The target is a rubredoxin-like domain-containing protein from Weeksellaceae, and the sequence used here may be a single domain of it.

Target sequence: MIEYNCRVCGFNIFPDEFWEDESPTYLICPCCGCESGNDDYKIDSIKQYRDIWISKGAKWFNPKEIPEDWHLEEQLEKIPTKFR

The site lay mostly on loops, where aromatic and aliphatic side chains sat among charged ones. The binder was an antibody Fv.

Starting design: VH: DVQLQESGPSLVKPSQTLSLTCSVTGDSLSFGAYSWIRKFPGNRLEYMGYVDLDGDTHYNPSLKSRISITRDTSKNQYYLDLNSVTTEDTATYYCANRGGEYWGQGTLVTVSA VL: DIVLTQSPATLSVTPGNSVSLSCRASQSIRYDLHWYQQKSHESPRLLIKAAWWRMSGIPSRFSGSGSGTDFTLSINSVETEDFGMYFCQQSSKQHITFGGGTKLEIK

Modelled complex:
Amino acid sequence: MIEYNCRVCGFNIFPDEFWEDESPTYLICPCCGCESGNDDYKIDSIKQYRDIWISKGAKWFNPKEIPEDWHLEEQLEKIPTKFR
Amino acid sequence: DVQLQESGPSLVKPSQTLSLTCSVTGDSLSFGAYSWIRKFPGNRLEYMGYVDLDGDTHYNPSLKSRISITRDTSKNQYYLDLNSVTTEDTATYYCANRGGEYWGQGTLVTVSA
Amino acid sequence: DIVLTQSPATLSVTPGNSVSLSCRASQSIRYDLHWYQQKSHESPRLLIKAAWWRMSGIPSRFSGSGSGTDFTLSINSVETEDFGMYFCQQSSKQHITFGGGTKLEIK
């Protein structure tokens, strides 16, 4: 199973990949800064990272990649259910 | 609290295989990628390679003919084998996670006749 | 291979002054550049991840910037505990490499 959505924040990086089955790509999410395979293997780590990121204002790691009309709440709905 | 510790011989003869063990405590090897790095005399760092979460290995091309990194998840240990060493392999060897958040204390390995 | 060139090789500074350390990549690595500090007889310590992200426990006087090929580590108001070696490291899809280091020493 290829994962295009960040486990932390739901950002879709297609056509790049955060995970391919159980193999991480080590990509750093341009939205929340989460590194696949380093920060997002365990559910507790995912939730802690997300809580900290949101508490700091959910700022984009790479602001140049912010989509037009971006809303945090809409993106969080894209987090795969098993990582919420 | 994740801790890494290198162990192995401090002296190896030329042409032999340098073998080191990294023991990991506080987290499972199955939850991360783990690496070997060395520091030469003169403060130059060299990234030797890493083993990822599924056991696949990624080696520095300059070492690829001589290096092997393996792991034993049941012991929570991973290993470095460096074949056919010369005096130029004298260095302090570190184990670390791939992300660089956790490092062992380092172990000096001297290659000398 | 991606070559990281750090400059200057040695930087002498009086405590209280600010400094900037340079790291330049031989090709674009986006923001996949990390900064480490290594004091004598210690293991490297990760300061800054992904060009600008200061790690937990690292003093706010450290900051990182840059993308692509040109990266900077800044230390505002250097303290005596900051002297030592500083290395940049890239983690793009090619094999991981370190820069040659900058020695920060008391003037």

Antibody residues carry the prefix H: or L: for the heavy or light chain, and target residues have none. Numbering is sequential along each chain and follows no antibody scheme. All structures and binding outcomes here were computed, with nothing measured in a laboratory.

At the start, the heavy chain covered Y26, Y41 and K42, the light chain covered I28 and F61, and both reached E35. Each mutant was built on the current lead, the best design so far, and compared with it.

## Mutant 1: H:27, H:30 and L:32

The mutations were D to T at position H:27, S to G at H:30 and D to A at L:32. In CDR-H1, H:D27 had formed a salt bridge with K42 and H:S30 had grazed Y41, while L:D32 in CDR-L1 had just reached I28.

The mutant came out behind in the prediction and could not be placed reliably on the target. Losing the charge pair may have contributed.

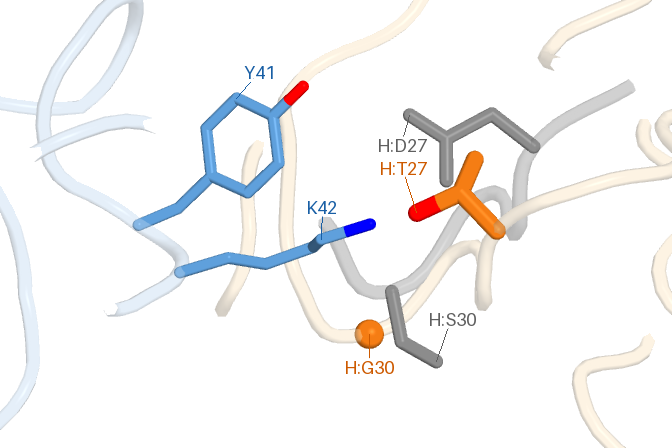
D to T at H:27 and S to G at H:30, with old side chains gray, new ones orange, and target residues Y41 and K42 blue. These views use one predicted model apiece and draw its polar contacts as dashes; the discussion ignores those that don't recur across predictions.

## Mutant 2: H:30 and H:54

S to W at position H:30, beside Y41, was paired with D to Y at H:54, a CDR-H2 residue hydrogen-bonded to S23.

Predicted affinity was lower, and no dependable binding mode emerged. The large rings may have been hard to accommodate where small polar groups had been.

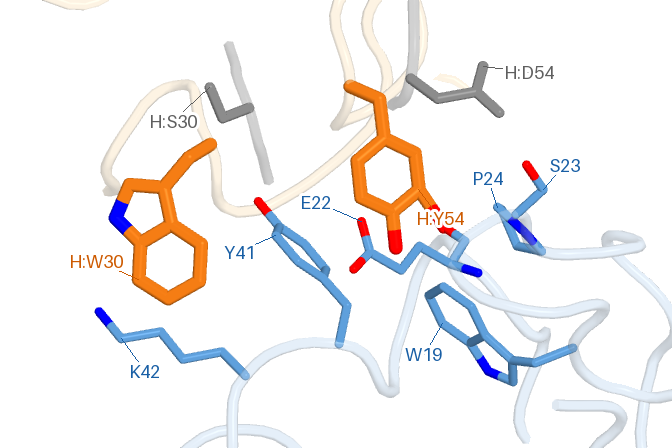
S to W at H:30 and D to Y at H:54, near S23, P24 and Y41.

## Mutant 3: H:31, H:50 and L:53

Three aromatics changed: F to Q at position H:31, Y to R at H:50 and W to Y at L:53. H:F31 had rested on Y41 and K42, H:Y50 on Y26, and L:W53 in CDR-L2 on G33, Y49 and F61.

The calculation disfavored the set and left its placement uncertain. Flexible polar side chains may have been poor substitutes for the heavy-chain rings.

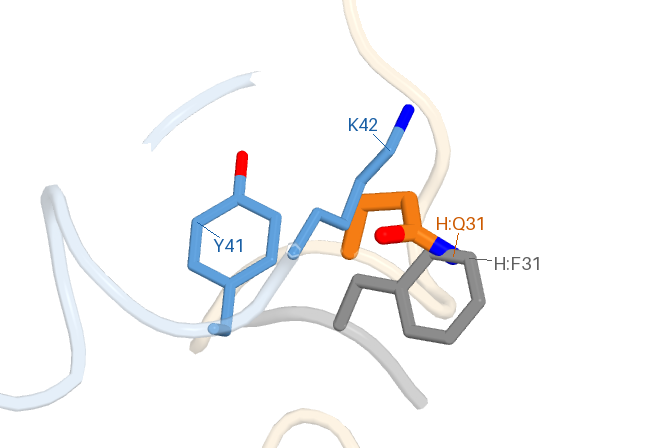
F to Q at H:31, with Y41 and K42.

## Mutant 4: L:31 and L:53

Y to V at position L:31 came with W to L at L:53. L:Y31 had lain against I28, F61 and N62 and hydrogen-bonded to the I28 backbone, while L:W53 also touched F61.

This mutant was predicted to bind worse. Its geometry was unresolved, but smaller side chains plausibly covered F61 less well.

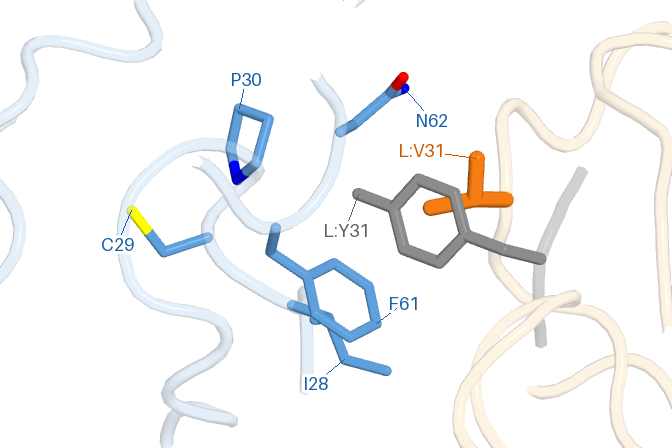
Y to V at L:31, with I28, P30, F61 and N62.

## Mutant 5: H:27 and H:98

D to S at position H:27 altered the partner of K42. R to G at H:98 altered a CDR-H3 residue that lay against Y26 and formed a salt bridge with E35.

The pair was predicted to be damaging and gave no trustworthy complex. Neither replacement can form a salt bridge, a likely cost.

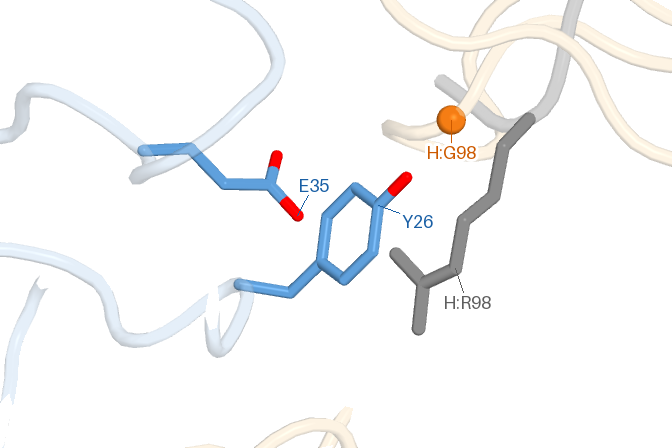
R to G at H:98, with Y26 and E35.

## Mutant 6: H:53 and L:53

The mutations were L to I at position H:53 and W to H at L:53. The leucine had nestled among W19, P24, G37 and Y41, and the tryptophan against G33, Y49 and F61.

They were predicted to be tolerated, with no clear gain, so the starting design remained the current lead. H:I53 lost G37 and L:H53 kept only F61, suggesting that the tryptophan's wider reach was dispensable.

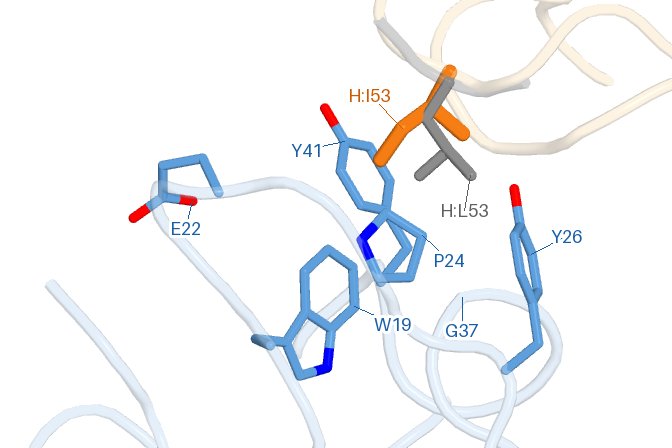
L to I at H:53, with W19, P24, G37 and Y41.

## Mutant 7: H:33 and L:32

A to W at position H:33 enlarged a CDR-H1 residue sitting against Y26, and D to E at L:32 lengthened the acid near I28.

The mutant was disfavored by the calculation, with no settled orientation. Tryptophan may have been too large for the space beside Y26.

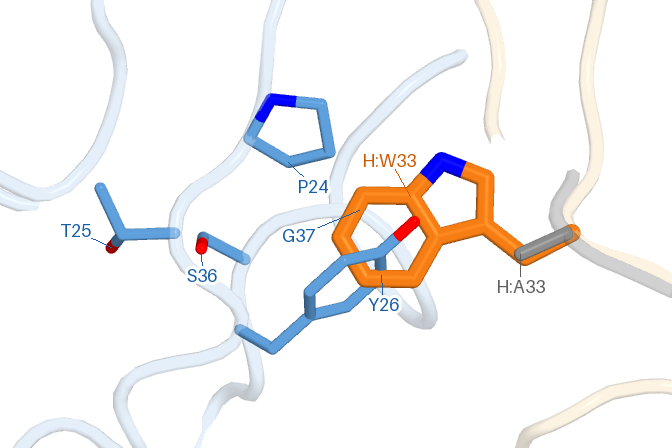
A to W at H:33, overlaid on the earlier design's pose near P24, Y26 and G37.

## Mutant 8: H:52 and H:53

In CDR-H2, D to F at position H:52 accompanied L to S at H:53. The aspartate had brushed Y26, and the leucine had occupied the patch around P24 and Y41.

Predicted affinity fell. No reliable structure showed why, though serine offers little to a nonpolar patch.

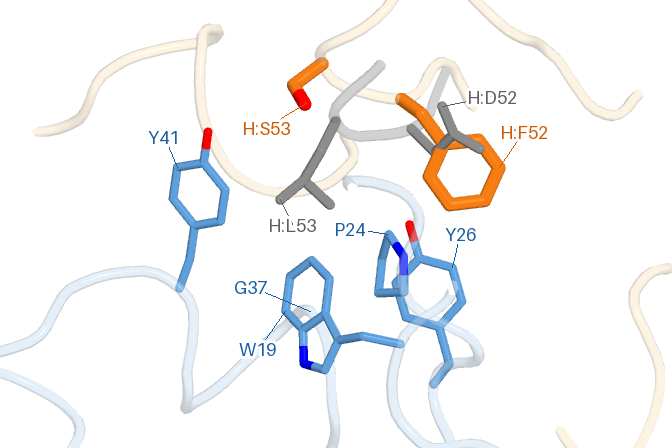
D to F at H:52 and L to S at H:53, overlaid on the earlier design's pose near P24, Y26 and Y41.

## Mutant 9: H:52 and H:53 again

The same residues, facing Y26 and the neighboring patch, became aromatic: D to W at position H:52 and L to Y at H:53.

This version also came out behind in the prediction, without a credible placement. Adjacent bulky rings may have crowded the loop.

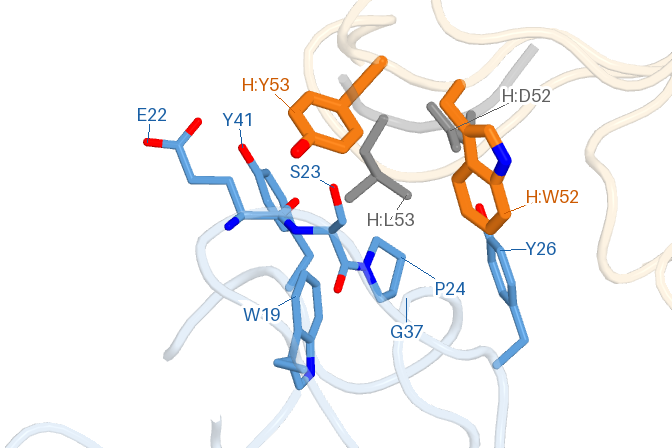
D to W at H:52 and L to Y at H:53, overlaid on the earlier design's pose near W19, P24 and Y26.

## Mutant 10: L:32 and L:53

D to Y at position L:32 replaced the acid at the edge of I28, and W to H at L:53 again replaced the tryptophan on G33, Y49 and F61.

The mutant was predicted to bind better and became the current lead. L:Y32 lay against L27 and I28 and hydrogen-bonded to the I28 backbone, while L:H53 retained F61. Elsewhere, H:D27 gained a hydrogen bond to Y41, and L:W52 reached N62. Since the histidine had appeared in mutant 6 without a gain, tyrosine was the likelier cause, its ring suiting aliphatic neighbors better than an acid.

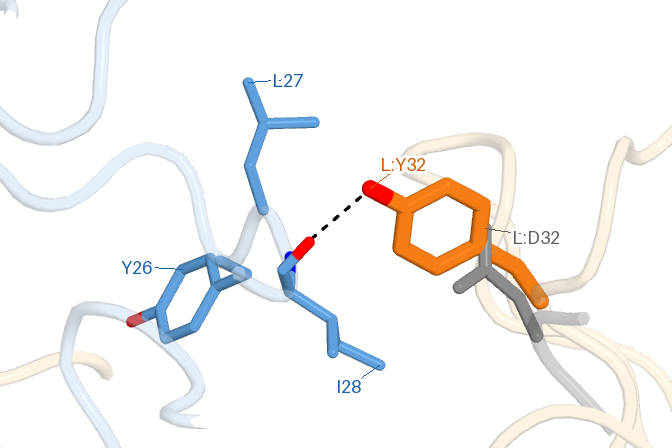
D to Y at L:32, with Y26, L27 and I28.

## Mutant 11: H:54 and H:99

D to G at position H:54 removed the side chain bonded to S23. G to S at H:99 added a hydroxyl where CDR-H3 had skimmed N38.

The calculation favored the pair, and both were carried forward. H:S99 hydrogen-bonded to N38, H:G54 had no lasting contact, and H:D27 lost its bond to Y41. The new bond or glycine's backbone freedom may have outweighed the losses.

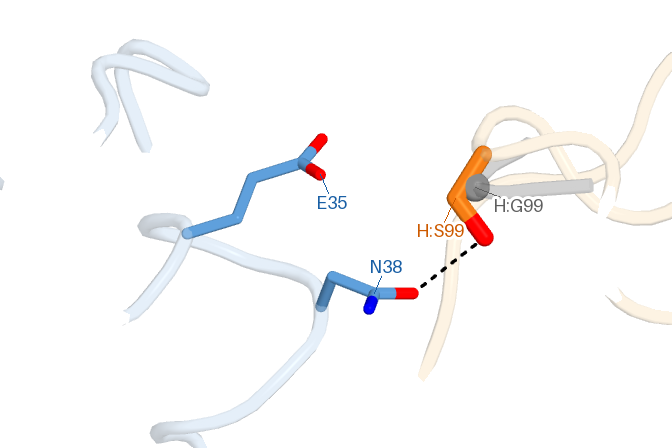
G to S at H:99, with E35 and N38.

## Mutant 12: H:27, H:98 and H:101

Three charges were neutralized: D to S at position H:27, R to M at H:98 and E to Q at H:101. The first two residues had paired with K42 and E35, respectively. H:E101 had hydrogen-bonded to N38, close to the like-charged D39.

Predicted affinity was far lower, and the complex was poorly defined. As in mutant 5, both salt bridges were removed, which probably outweighed any relief of repulsion.

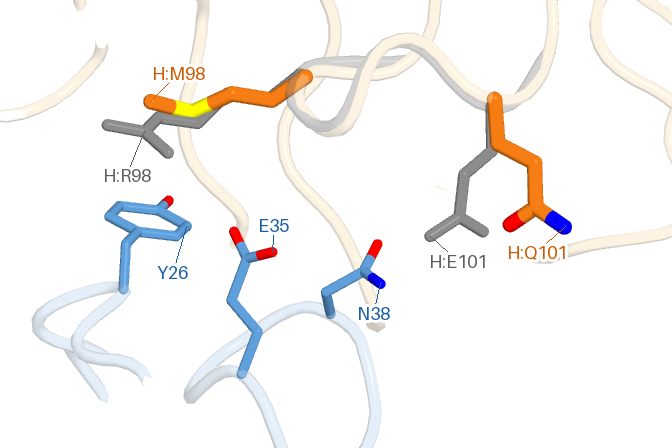
R to M at H:98 and E to Q at H:101, overlaid on the earlier design's pose near Y26, E35 and N38.

## Mutant 13: H:53, L:32 and L:53

This mutant combined L to T at position H:53, Y to L at L:32 and H to Y at L:53. H:L53 had touched P24, G37 and Y41, L:Y32 had held L27 and I28, and L:H53 had met F61.

It came out far behind in the prediction. H:T53 only grazed P24, and L:L32 touched I28 without the backbone bond. L:Y53 stayed on F61, but L:W52 lost a bond to that residue's backbone, and L:K49 no longer leaned on E35. Thinner packing by both chains was the likely cause.

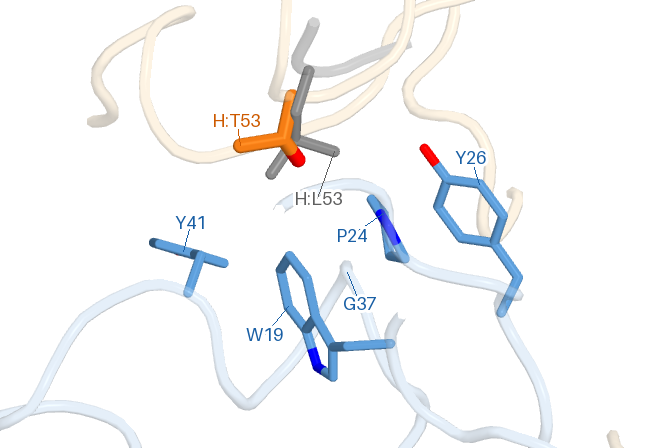
L to T at H:53, with P24, G37 and Y41.

## Mutant 14: H:50 and H:52

Y to L at position H:50 and D to N at H:52 both faced Y26, which the tyrosine had pressed against and the aspartate had brushed.

The mutant was predicted to bind worse and was dropped. H:L50 still met Y26, and H:N52 lightly touched P24 and Y26. However, the antibody shifted, separating H:D27 from K42, H:F31 from Y41 and H:L53 from G37. The residues around Y26 may therefore help set the heavy chain's orientation.

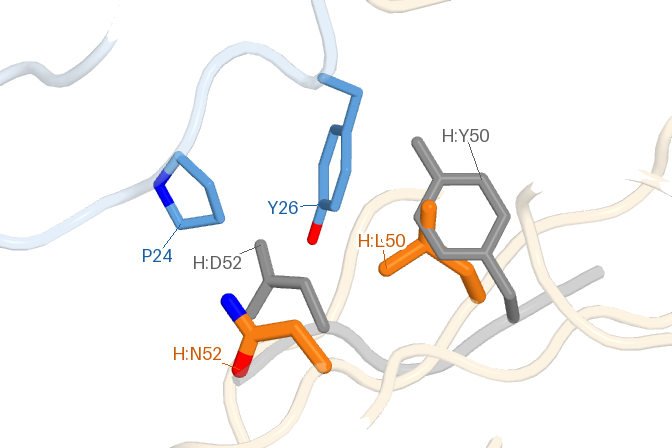
Y to L at H:50 and D to N at H:52, with P24 and Y26.

## Mutant 15: L:31, L:92 and L:94

Y to F at position L:31 removed the hydroxyl from a residue that touched I28 and F61 and bonded to the I28 backbone. S to A at L:92 and Q to R at L:94 changed CDR-L3 residues with no consistent contact.

The combination was predicted to be advantageous and became the current lead. L:R94 formed a salt bridge with E20, hydrogen-bonded to S23 and the backbone of S23 and P24, and lay along T25. L:F31 met I28, P30, F61 and N62, while L:A92 grazed L27.

The antibody also moved. H:D52 engaged S23 and Y26, and H:L53 made a backbone hydrogen bond with Y26, while H:D27 left K42 and H:F31 left Y41 and K42. Arginine's reach and charge offer a plausible explanation, although no mutant isolated it.

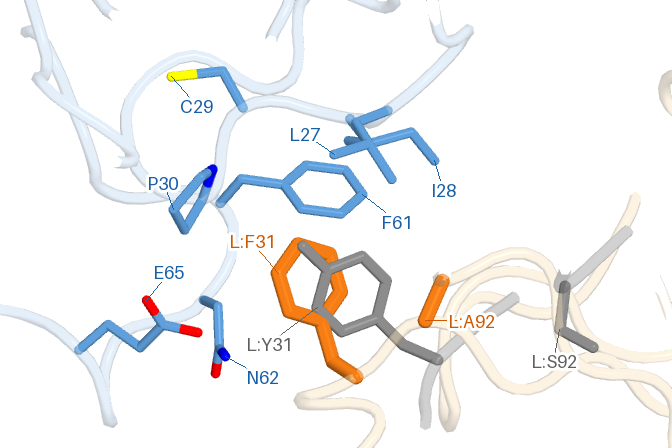
Y to F at L:31 and S to A at L:92, with L27, I28, P30 and F61.

## Mutant 16: H:56 and L:52

D to K at position H:56 reversed a CDR-H2 charge on the fringe of S23. W to S at L:52 removed a CDR-L2 ring from F61 and N62.

Predicted affinity was higher, and both mutations were kept. H:K56 remained marginal and L:S52 made no regular contact. L:H53 gained a hydrogen bond to the F61 backbone, while H:H58 and L:R94 lost theirs to S23. These contacts do not readily explain the gain, though a more positive binder may suit this acidic target.

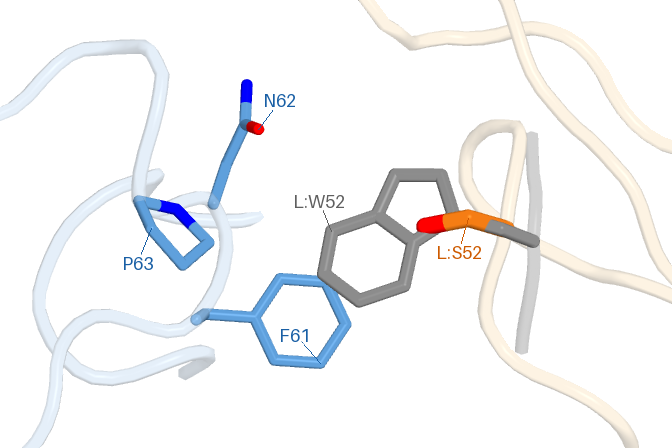
W to S at L:52, with F61, N62 and P63.

## Mutant 17: H:52 and L:91

D to S at position H:52 shortened a residue now bonded to S23 and resting on Y26. S to K at L:91 lengthened a CDR-L3 residue that had just reached L27.

The calculation strongly disfavored this mutant. H:S52 only skimmed S23 and Y26, and L:K91 scarcely reached E35. H:L53 lost P24 and its backbone bond with Y26, and L:R94 lost its bond to P24. Either mutation could have loosened the fit along this loop.

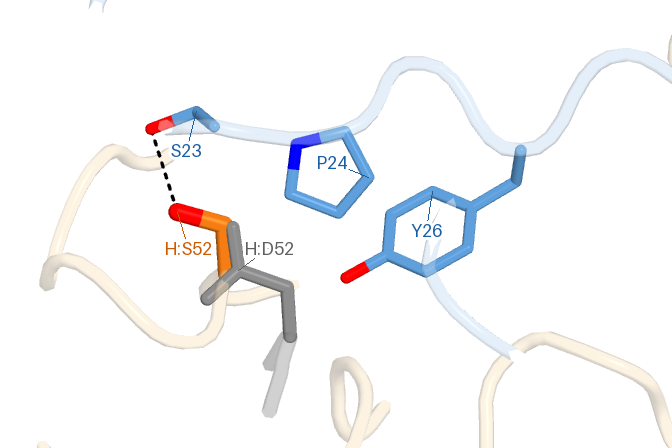
D to S at H:52, with S23, P24 and Y26.

## The resulting design

Mutant 16 was the best overall, with a confidently modelled interface, and was predicted to bind far better than the starting design. It accumulated the mutations of mutants 10, 11, 15 and 16.

Final design: VH: DVQLQESGPSLVKPSQTLSLTCSVTGDSLSFGAYSWIRKFPGNRLEYMGYVDLGGKTHYNPSLKSRISITRDTSKNQYYLDLNSVTTEDTATYYCANRSGEYWGQGTLVTVSA VL: DIVLTQSPATLSVTPGNSVSLSCRASQSIRFYLHWYQQKSHESPRLLIKAASHRMSGIPSRFSGSGSGTDFTLSINSVETEDFGMYFCQQSAKRHITFGGGTKLEIK

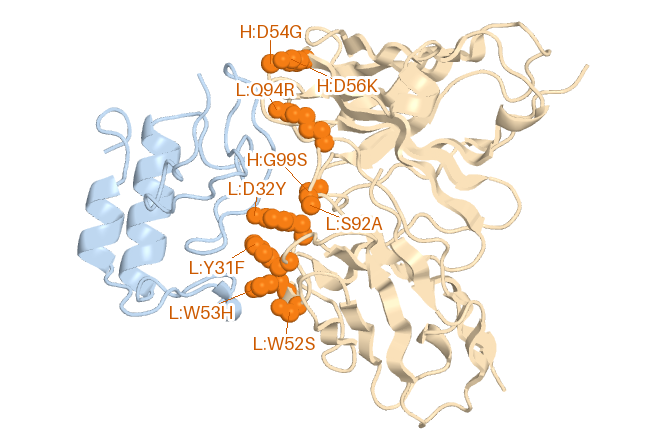
The final complex, with the target pale blue, the antibody pale orange, and side chains that differ from the start as orange spheres.

## What the target wants

The predictions favored surrounding Y26 with a small H:A33, an aromatic H:Y50, an H:D52 that also bonded to S23, and an H:R98 that paired with E35. Beside them, H:53 suited a hydrophobic side chain of leucine's size against P24 and Y41.

On the light chain, they favored rings over the nonpolar surface from L27 and I28 across to F61: phenylalanine at L:31, tyrosine at L:32 and histidine at L:53, the last two also bonding to the target backbone. Tryptophan was unnecessary at L:52 and L:53. Arginines complemented the surrounding acids, with L:R94 meeting E20 and the unmutated L:R30 meeting D16 and E65.

Because mutations always came in groups, the cautions are inferences. The predictions disfavored combinations that put bulky rings at H:33 or H:52, small polar residues at H:53 or lysine at L:91, and those that removed the ring at H:50 or the charge at H:98.